# An antibody Fv against a YdcH family protein

The target is a YdcH family protein from an uncultured Celeribacter species. Its site is mostly helical, with two stretches of helix that mix small and branched hydrophobic side chains with polar and charged ones, and a loop between them.

Target sequence: MSNTPHQLIADFPEFADAIAARKLDDARFSSVLNDYNLVNEQVHLAESDMQPMEDLALNALRKTRMSLKDELYRMLTEPA

Starting antibody: VH: EVQLVQSGAEVKKPGESLKISCKGSGYSFKYSFIHWVRQAPGQRLEWMGSISVHTGVPAYNQKFKDRFVFSLDTSVSTAYLQISSLKAEDTAVYYCARIDGLRLAYWGQGTTVTVSS VL: DIQMTQSPSSVSASVGDRVTITCSASQGISIALNWYQQKPGKAPKLLIYHASTLQSGVPSRFSGSGSGTDFTLTISSLQPEDFATYYCQYVSLFASTFGGGTKLEIK

Predicted complex (target, then binder):
């Protein structure tokens, strides 16, 4: 498991089984999860100065991460 | 389905200005971005920059920061590219594309701009 | 910041051939790598995203592989309609880099 903070399962541990199942069975969920993980890694690299970026660009990434997380939460809490 | 429709071709003289529109249809996700990509005749795709649909904050490729302005009118789902003080080297096809996730799945048809004296 | 080096710049091949196009990133980008096809006079079309995920409606003869810095697009059996220029792309919300393109010519 990556040391990258803000992993989805860390934020939503009560959905661990649902996350695992939907990664396998739901292509849309899997795609959004991949986008979340990529954006999250880009934020982590910028915050750790491994790939530095300007403050406005970093803030846009953080807002996108938040929006992707909200979408994943809605998928986990609503049918289909 | 998301579609992007751009304004029509432009023929301009050096020193003039223009504004290209990129109208989206279909539902927009609020975490999306509109990217602008240029392609001069016979050349590679060149990323110009992007604008956040959610925040309205633009990001420019440094090459394009002086004469190029991105803007939005979210009430009509339209992004704009304004080019001032046109030069002959601005002759190109200009594309808008909508990022959904980290990929450009939706592209406008392109706007051909010709700048000649 | 991130440079994408794409090769070859052009390829000439016959219908039925297998073609491989490569793309290298100047630093690690995980799977944030997309492939596009562009035909003359048309906008680019997304083929592959997340390095290896096939976009809906794209024929299965297209495949992508790689992660980190080195990526490959493969067309397993060329068809006449595959004549086009192919681009790799690293994209983030505010910084994007296209590779130089590979022009695929079919005999």
């Amino acid at each position: 498991m990556s040391n990258t903070p803000h992993q989805l399962i860390a934020d939503f541990p009560e959905f661990a089984d649902a996350i695992a199942a939907r990664k396998l069975d739901d292509a849309r969920f899997s795609s959004v999860l991949n986008d979340y993980n990529l954006v999250n890694e880009q934020v982590h690299l910028a915050e750790s100065d491994m790939q530095p970026m300007e403050d406005l660009a970093l803030n846009a990434l953080r807002k996108t991460r938040m929006s992707l997380k909200d979408e994943l939460y809605r998928m986990l809490t609503e049918p289909a | 389905e998301v579609q992007l429709v751009q304004s029509g071709a432009e023929v301009k003289k050096p020193g003039e200005s223009l504004k290209i529109s990129c109208k989206g249809s279909g539902y927009s996700f609020k975490y999306s971005f509109i990217h602008w990509v240029r392609q001069a005749p016979g050349q590679r795709l060149e990323w110009m920059g992007s604008i956040s649909v959610h925040t309205g904050v633009p990001a420019y490729n440094q090459k394009f920061k002086d004469r190029f302005v991105f803007s939005l009118d979210t009430s009509v789902s339209t992004a704009y590219l304004q080019i001032s003080s046109l030069k002959a080297e601005d002759t190109a096809v200009y594309y808008c594309a909508r990022i959904d996730g980290l990929r450009l799945a939706y592209w406008g048809q392109g706007t051909t701009v010709t700048v000649s004296s | 910041d991130i440079q994408m080096t794409q090769s070859p710049s052009s390829v000439s091949a016959s219908v039925g051939d297998r073609v491989t196009i490569t793309c290298s990133a100047s630093q690690g980008i995980s799977i944030a790598l997309n492939w596009y096809q562009q035909k003359p006079g048309k906008a680019p079309k997304l083929l592959i995203y997340h390095a290896s995920t096939l976009q809906s409606g794209v024929p299965s003869r297209f495949s992508g592989s790689g992660s980190g810095t080195d990526f490959t697009l493969t067309i397993s059996s060329l068809q006449p309609e595959d004549f086009a220029t192919y681009y790799c792309q690293y994209v983030s919300l505010f910084a994007s880099t296209f590779g130089g393109g590979t022009k695929l010519e079919i005999k």

Nothing here is measured: all structures and outcomes are computed predictions. Numbering is sequential along each chain, and antibody residues are marked heavy or light.

At the start, heavy Leu102, heavy Arg103 and light His50 gather around target Asp35, while light Ile31 and Ala32 cover target Leu38. Heavy Tyr31 and Phe33 and light Leu93 and Phe94 meet the other helical stretch, around target Ala60 and Thr64.

## Heavy CDR2 and the light-chain loops

Heavy Thr55 grazes target Lys63, light Ile31 rests on target Leu38, and light Ser92 just reaches target Gln42. Is predicted binding gained or reduced with heavy T55Y, light I31K and light S92N?

Reduced, so the starting design stays. The variant has no reliable modelled pose, and alone it cannot tell us which mutation is responsible.

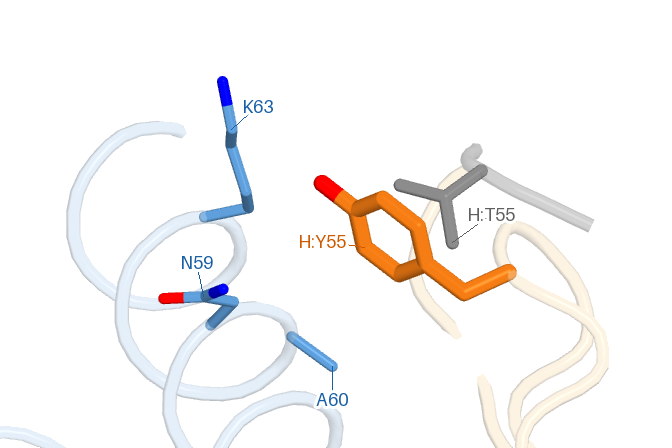
Heavy T55Y, with the old side chain in gray, the new one in orange, and target Asn59, Ala60 and Lys63 in blue. These views use one predicted model apiece and draw its polar contacts as dashes; the text follows the consensus of the predictions, so the two can differ.

Take those same faint contacts with target Lys63 and Gln42. Is the antibody predicted to bind better with only heavy T55Y and light S92N?

Yes, better, and both carry forward. Heavy Tyr55 lies against target Asn59, Ala60 and Lys63, and light Asn92 meets target Gln42, although light Phe94 leaves target Leu61. The larger side chains probably fill space that was empty. Since these first two variants differ only by light I31K, the lysine accounts for the earlier loss, perhaps by putting a charge beside hydrophobic target Leu38.

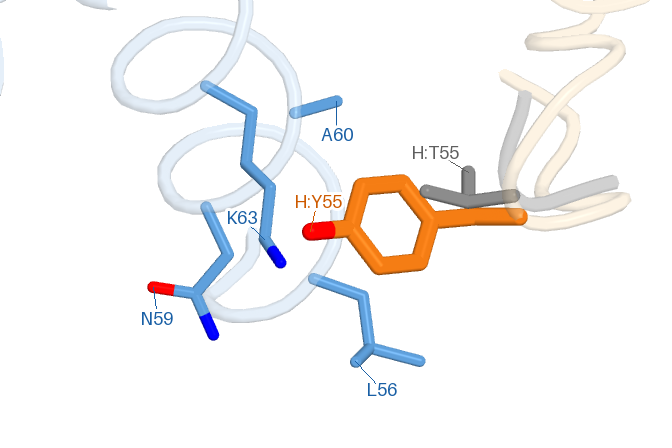
Heavy T55Y near target Leu56, Asn59, Ala60 and Lys63, with the old antibody laid onto the new pose.

Light Ile31 now touches target Asn34 and Leu38. Light His50 lies against target Ser31 and Asn34 and hydrogen-bonds to Asp35. Do light I31V and H50Y strengthen the antibody's hold?

No, predicted binding gets far weaker, and neither is kept. There is no dependable pose to inspect, but valine has less reach than isoleucine, and tyrosine may be too long to reproduce the histidine's hydrogen bond.

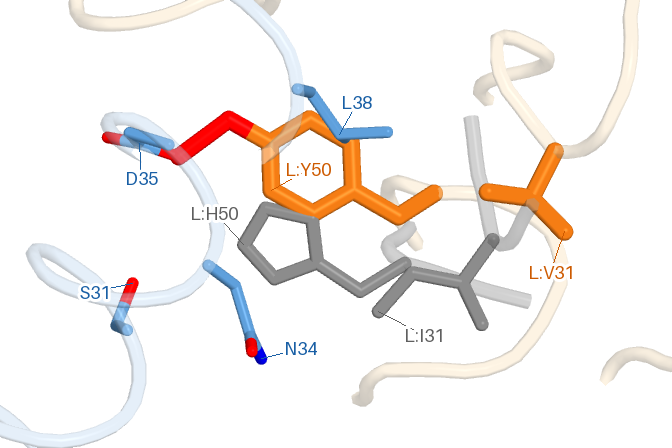
Light H50Y and I31V beside target Ser31, Asn34, Asp35 and Leu38.

Light Tyr49, in the framework, brushes target Ser31, and light Tyr90 brushes target Gln42 and Gln51. Suppose we need a binder at least as good as the best design so far. Does a variant with light Y49G and Y90T clear that bar?

No, it falls short in the prediction and is dropped, with no clear pose. Such faint contacts hardly explain the loss; the rings may instead support the antibody's own loops.

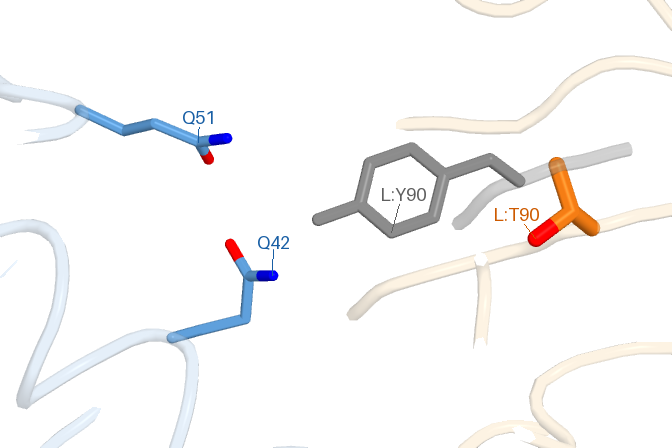
Light Y90T with target Gln42 and Gln51.

Return to light Ile31, against target Asn34 and Leu38, and light Tyr49, at the edge of target Ser31. Is binding gained or reduced with light I31T and Y49E?

It is predicted to fall sharply, so both are discarded. The pose is uncertain. Threonine may cover the leucine poorly, and glutamate may bring an unwelcome negative charge toward target Asp35.

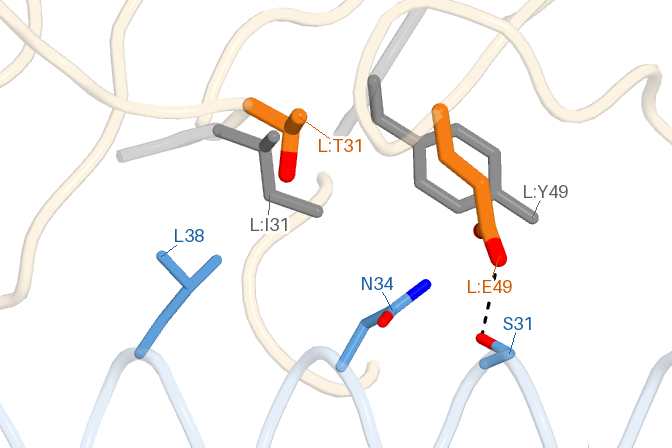
Light I31T and Y49E near target Ser31, Asn34 and Leu38.

Heavy Tyr55 spans target Asn59, Ala60 and Lys63, while light Ala32 sits against target Leu38. Does the antibody bind better with heavy Y55H and light A32V?

No, it is predicted to bind far worse, and we keep neither. No trustworthy pose emerges. Valine could crowd a space that fits alanine, or the smaller, more polar histidine ring could suit the helix less well.

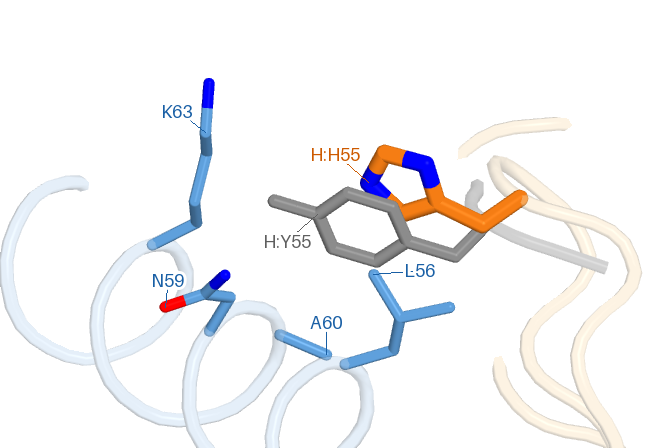
Heavy Y55H, laid onto the earlier design's pose, with target Leu56, Asn59, Ala60 and Lys63.

## In and around the contact loops

Heavy Ser28 and Asp100 have no lasting contact with the target, and light Val91 only skims target Gln42. Do heavy S28N, heavy D100E and light V91I strengthen the hold?

Yes, they strengthen predicted binding, and all three carry forward. None of the new side chains steadily touches the target. Elsewhere, heavy Val57 meets target Ala57, heavy Leu102 settles against target Asp35, and light Asn92 hydrogen-bonds to the backbone of target Leu38, while heavy Arg103 loses its salt bridge to target Asp35. The benefit may come indirectly, through how the loops sit.

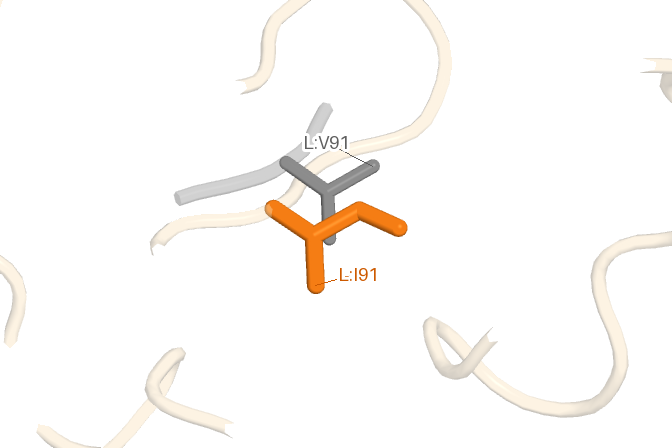
Light V91I, with no target residue close enough to draw.

In this design, heavy Tyr55 lies against target Ala60 and Lys63, and light Ile31 against target Asn34. Does a variant with heavy Y55F and light I31V at least equal the best design so far?

No, its predicted binding falls short, and it is set aside. Heavy Phe55 keeps the tyrosine's contacts, but light Val31 only grazes target Asn34 and Leu38, and heavy Leu102 loses target Val39. That points toward the shortened light-chain residue, without isolating it.

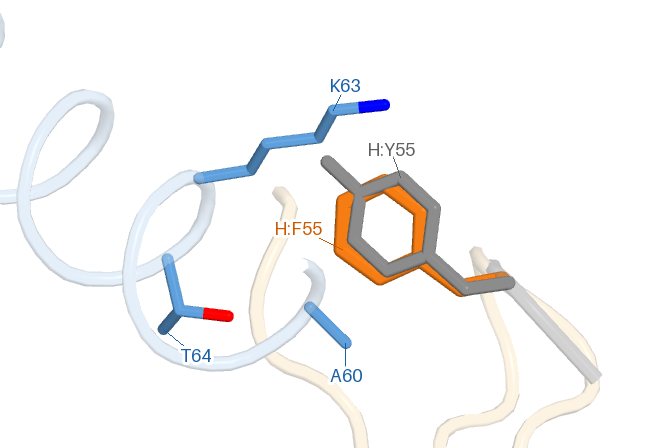
Heavy Y55F beside target Ala60, Lys63 and Thr64.

Heavy Leu102 nestles among target Asp35, Leu38 and Val39, and light Ile31 still touches target Asn34. Is binding gained or reduced with heavy L102P and light I31L?

Greatly reduced, by prediction, so neither stays. Without a reliable pose we can only infer why. Proline restricts the loop and has no backbone NH to donate a hydrogen bond, while leucine branches at a different point from isoleucine and may fit differently.

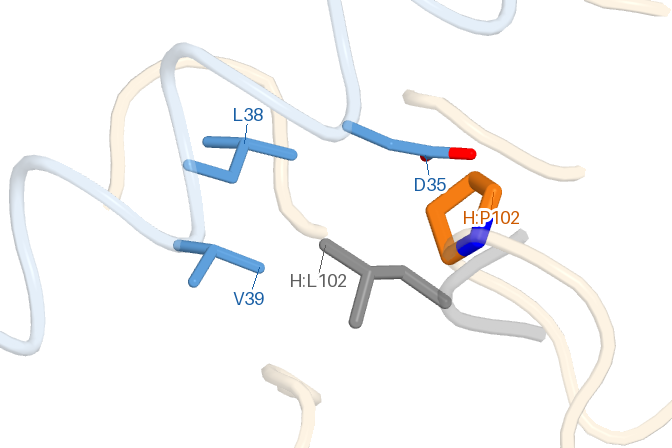
Heavy L102P, laid onto the earlier design's pose, with target Asp35, Leu38 and Val39.

Neither heavy His54 nor heavy Ile99 touches the target consistently. Does the antibody bind better with heavy H54E and I99T?

Yes, predicted binding is better, and this becomes the best design so far. The new residues make no steady contact either, so the contacts do not explain the gain.

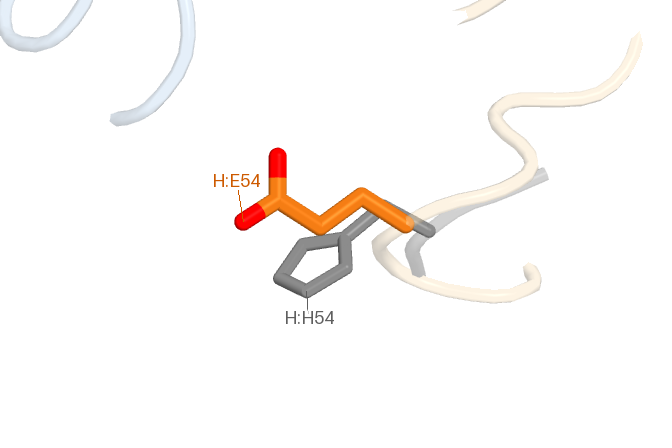
Heavy H54E, with no target residue near enough to show.

Heavy Ile34 has no regular partner on the target, while heavy Tyr55 still covers target Ala60 and Lys63. Do heavy I34M and Y55F strengthen the hold?

No, predicted binding stays roughly where it was, and they are not adopted. Heavy Phe55 again keeps the ring's contacts, and heavy Tyr31 picks up target Ser67 and Leu68. The tyrosine hydroxyl therefore seems dispensable, which adds to the suspicion that light I31V caused the loss when paired with heavy Y55F.

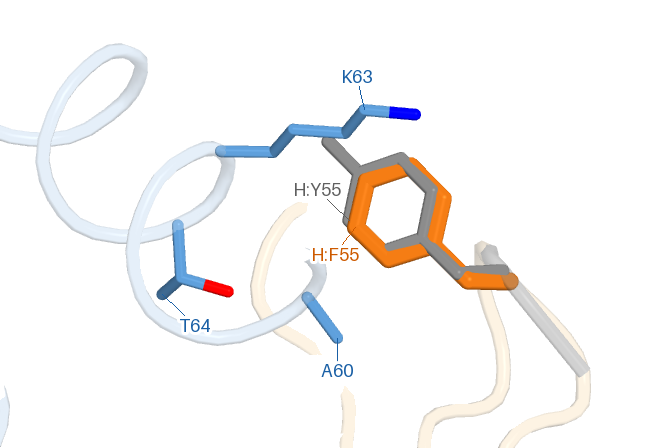
Heavy Y55F with target Ala60, Lys63 and Thr64.

## Facing the two helices

Light Asn92 hydrogen-bonds to the backbone of target Leu38, and both touches and hydrogen-bonds to target Gln42. Heavy Pro58 has no steady target contact. If we need to match the best design so far, does a variant with heavy P58L and light N92Q clear the bar?

Yes, it is predicted to surpass it, and both mutations carry forward. Light Gln92 keeps the backbone bond and still lies against target Gln42, though without that hydrogen bond. The backbone of heavy Leu102 regains a hydrogen bond to target Asp35 that it had at the start, while heavy Leu102 and light Leu93 both leave target Val39. The longer amide, or the removal of proline, may let the loops settle more favorably.

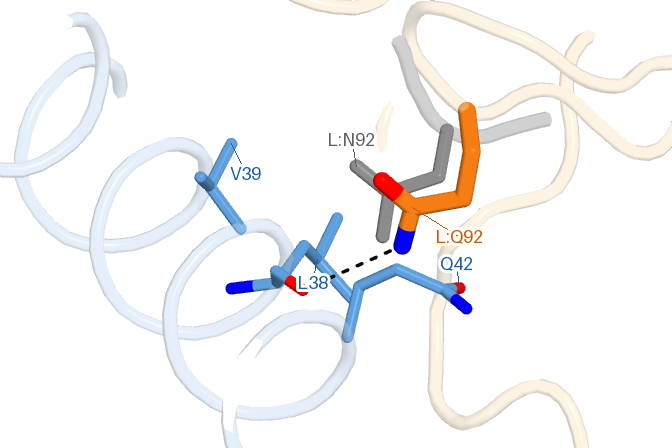
Light N92Q near target Leu38, Val39 and Gln42.

Heavy Tyr55 rests on target Ala60 and Lys63, and heavy Val57 on target Leu56, Ala57 and Ala60. Is binding gained or reduced with heavy Y55S and V57L?

Reduced in the prediction, so both are dropped. Heavy Ser55 makes no lasting contact, and heavy Leu57 keeps target Leu56 and Ala57 but loses Ala60. A small alanine leaves room on a helix for a broad ring to lie close, and giving up that fit is a likely cost.

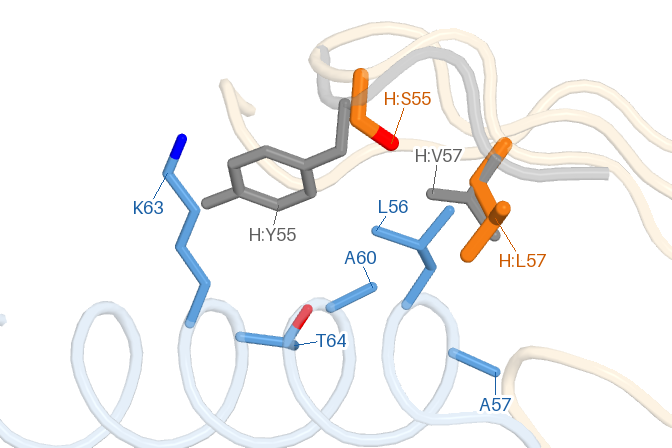
Heavy V57L and Y55S with target Leu56, Ala57, Ala60, Lys63 and Thr64.

Heavy Gly101 just reaches target Asp35. Heavy Leu102 bonds to that aspartate through its backbone and leans on target Leu38. Does the antibody bind better with heavy G101N and L102I?

No, predicted binding is worse, and neither is kept. Yet heavy Asn101 touches and hydrogen-bonds to target Asp35, and heavy Ile102 contacts target Asp35, Leu38 and Val39. What disappears is the backbone bond from heavy position 102, along with the bond from light Gln92 to the backbone of target Leu38. Those bonds may be worth more than the added contacts.

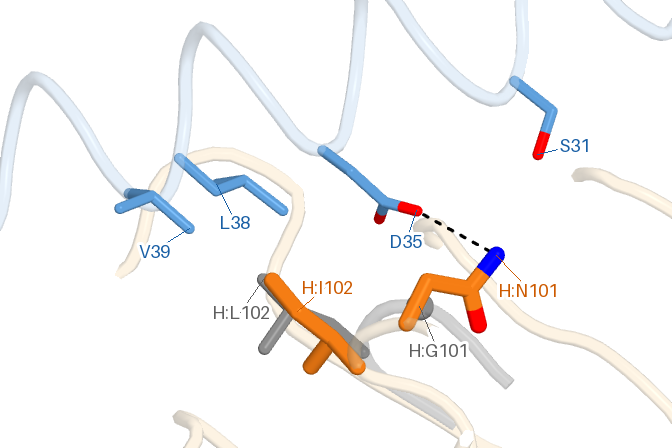
Heavy L102I and G101N beside target Ser31, Asp35, Leu38 and Val39.

Light His50 touches target Ser31 and Asn34 and bonds to Asp35, while light Gln92 bonds to the backbone of target Leu38 and touches Gln42. Do light H50L and Q92S strengthen the hold?

No, predicted binding gets far weaker, and the variant is discarded. Its pose is unresolved, but a leucine side chain cannot hydrogen-bond to the aspartate, and serine is probably too short to reach the target backbone.

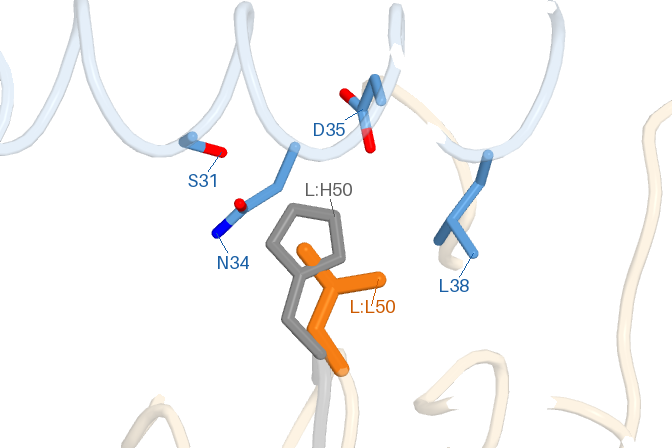
Light H50L with target Ser31, Asn34, Asp35 and Leu38.

Heavy Leu102, light Ile31 and light Gln92 converge on target Leu38, and also reach target Asp35, Asn34 and Gln42, respectively. Does a variant with heavy L102I, light I31K and light Q92L measure up to the best design so far?

No, it is predicted to fall far short and is not adopted. Heavy Ile102 again touches target Asp35, Leu38 and Val39 without the backbone bond. Light Lys31 only skims target Leu38, and light Leu92 meets target Leu38 and Gln42 but cannot replace the amide's hydrogen bond. Lost bonds and a looser fit probably add up.

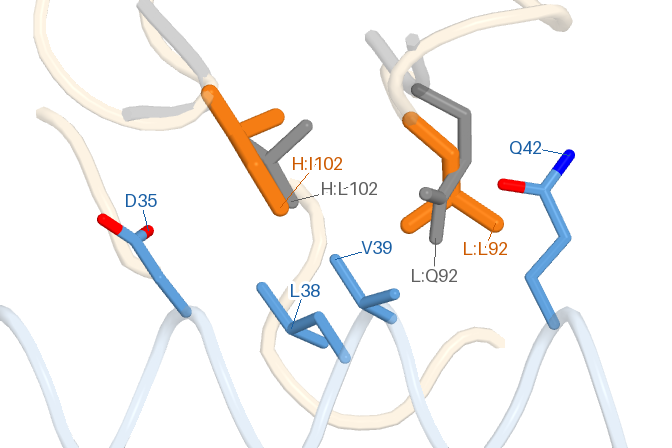
Heavy L102I and light Q92L near target Asp35, Leu38, Val39 and Gln42.

## The whole interface

The best design overall is the one that added heavy P58L and light N92Q. Relative to the start, it carries heavy S28N, H54E, T55Y, P58L, I99T and D100E, and light V91I and S92Q. It is predicted to bind far better than the starting antibody, and its interface is modelled with confidence.

Final antibody: VH: EVQLVQSGAEVKKPGESLKISCKGSGYNFKYSFIHWVRQAPGQRLEWMGSISVEYGVLAYNQKFKDRFVFSLDTSVSTAYLQISSLKAEDTAVYYCARTEGLRLAYWGQGTTVTVSS VL: DIQMTQSPSSVSASVGDRVTITCSASQGISIALNWYQQKPGKAPKLLIYHASTLQSGVPSRFSGSGSGTDFTLTISSLQPEDFATYYCQYIQLFASTFGGGTKLEIK

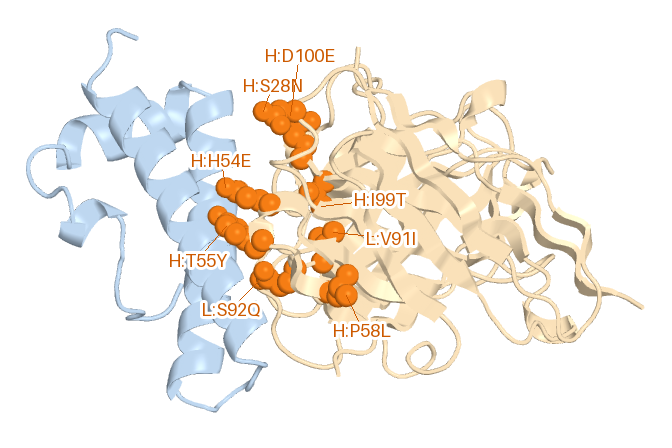
The final complex, with the target in pale blue, the antibody in pale orange, and side chains that differ from the start as orange spheres.

So what does this target want? Around target Asp35, the predictions favor hydrogen-bond donors and a positive charge: light His50, the backbone of heavy Leu102, and heavy Arg103, whose salt bridge is present again in the final model. Around target Leu38, they favor fitted hydrophobic cover from heavy Leu102, light Ile31 and small light Ala32, with an amide at light position 92 reaching the target backbone.

On the other helix, they favor an aromatic ring at heavy position 55, tyrosine or apparently phenylalanine, over target Ala60 and Lys63. Hydrophobic heavy Val57, light Leu93 and light Phe94 cover the surface from target Leu56 to Thr64. Residues with no direct contact are also worth varying.

The predictions argue most directly against lysine at light position 31. Every other variant that replaced light Ile31, light Tyr49, light His50 or heavy Leu102 also fared worse, though always with accompanying mutations. They favor keeping those residues, and avoiding swaps that give up backbone hydrogen bonds for extra side-chain contact.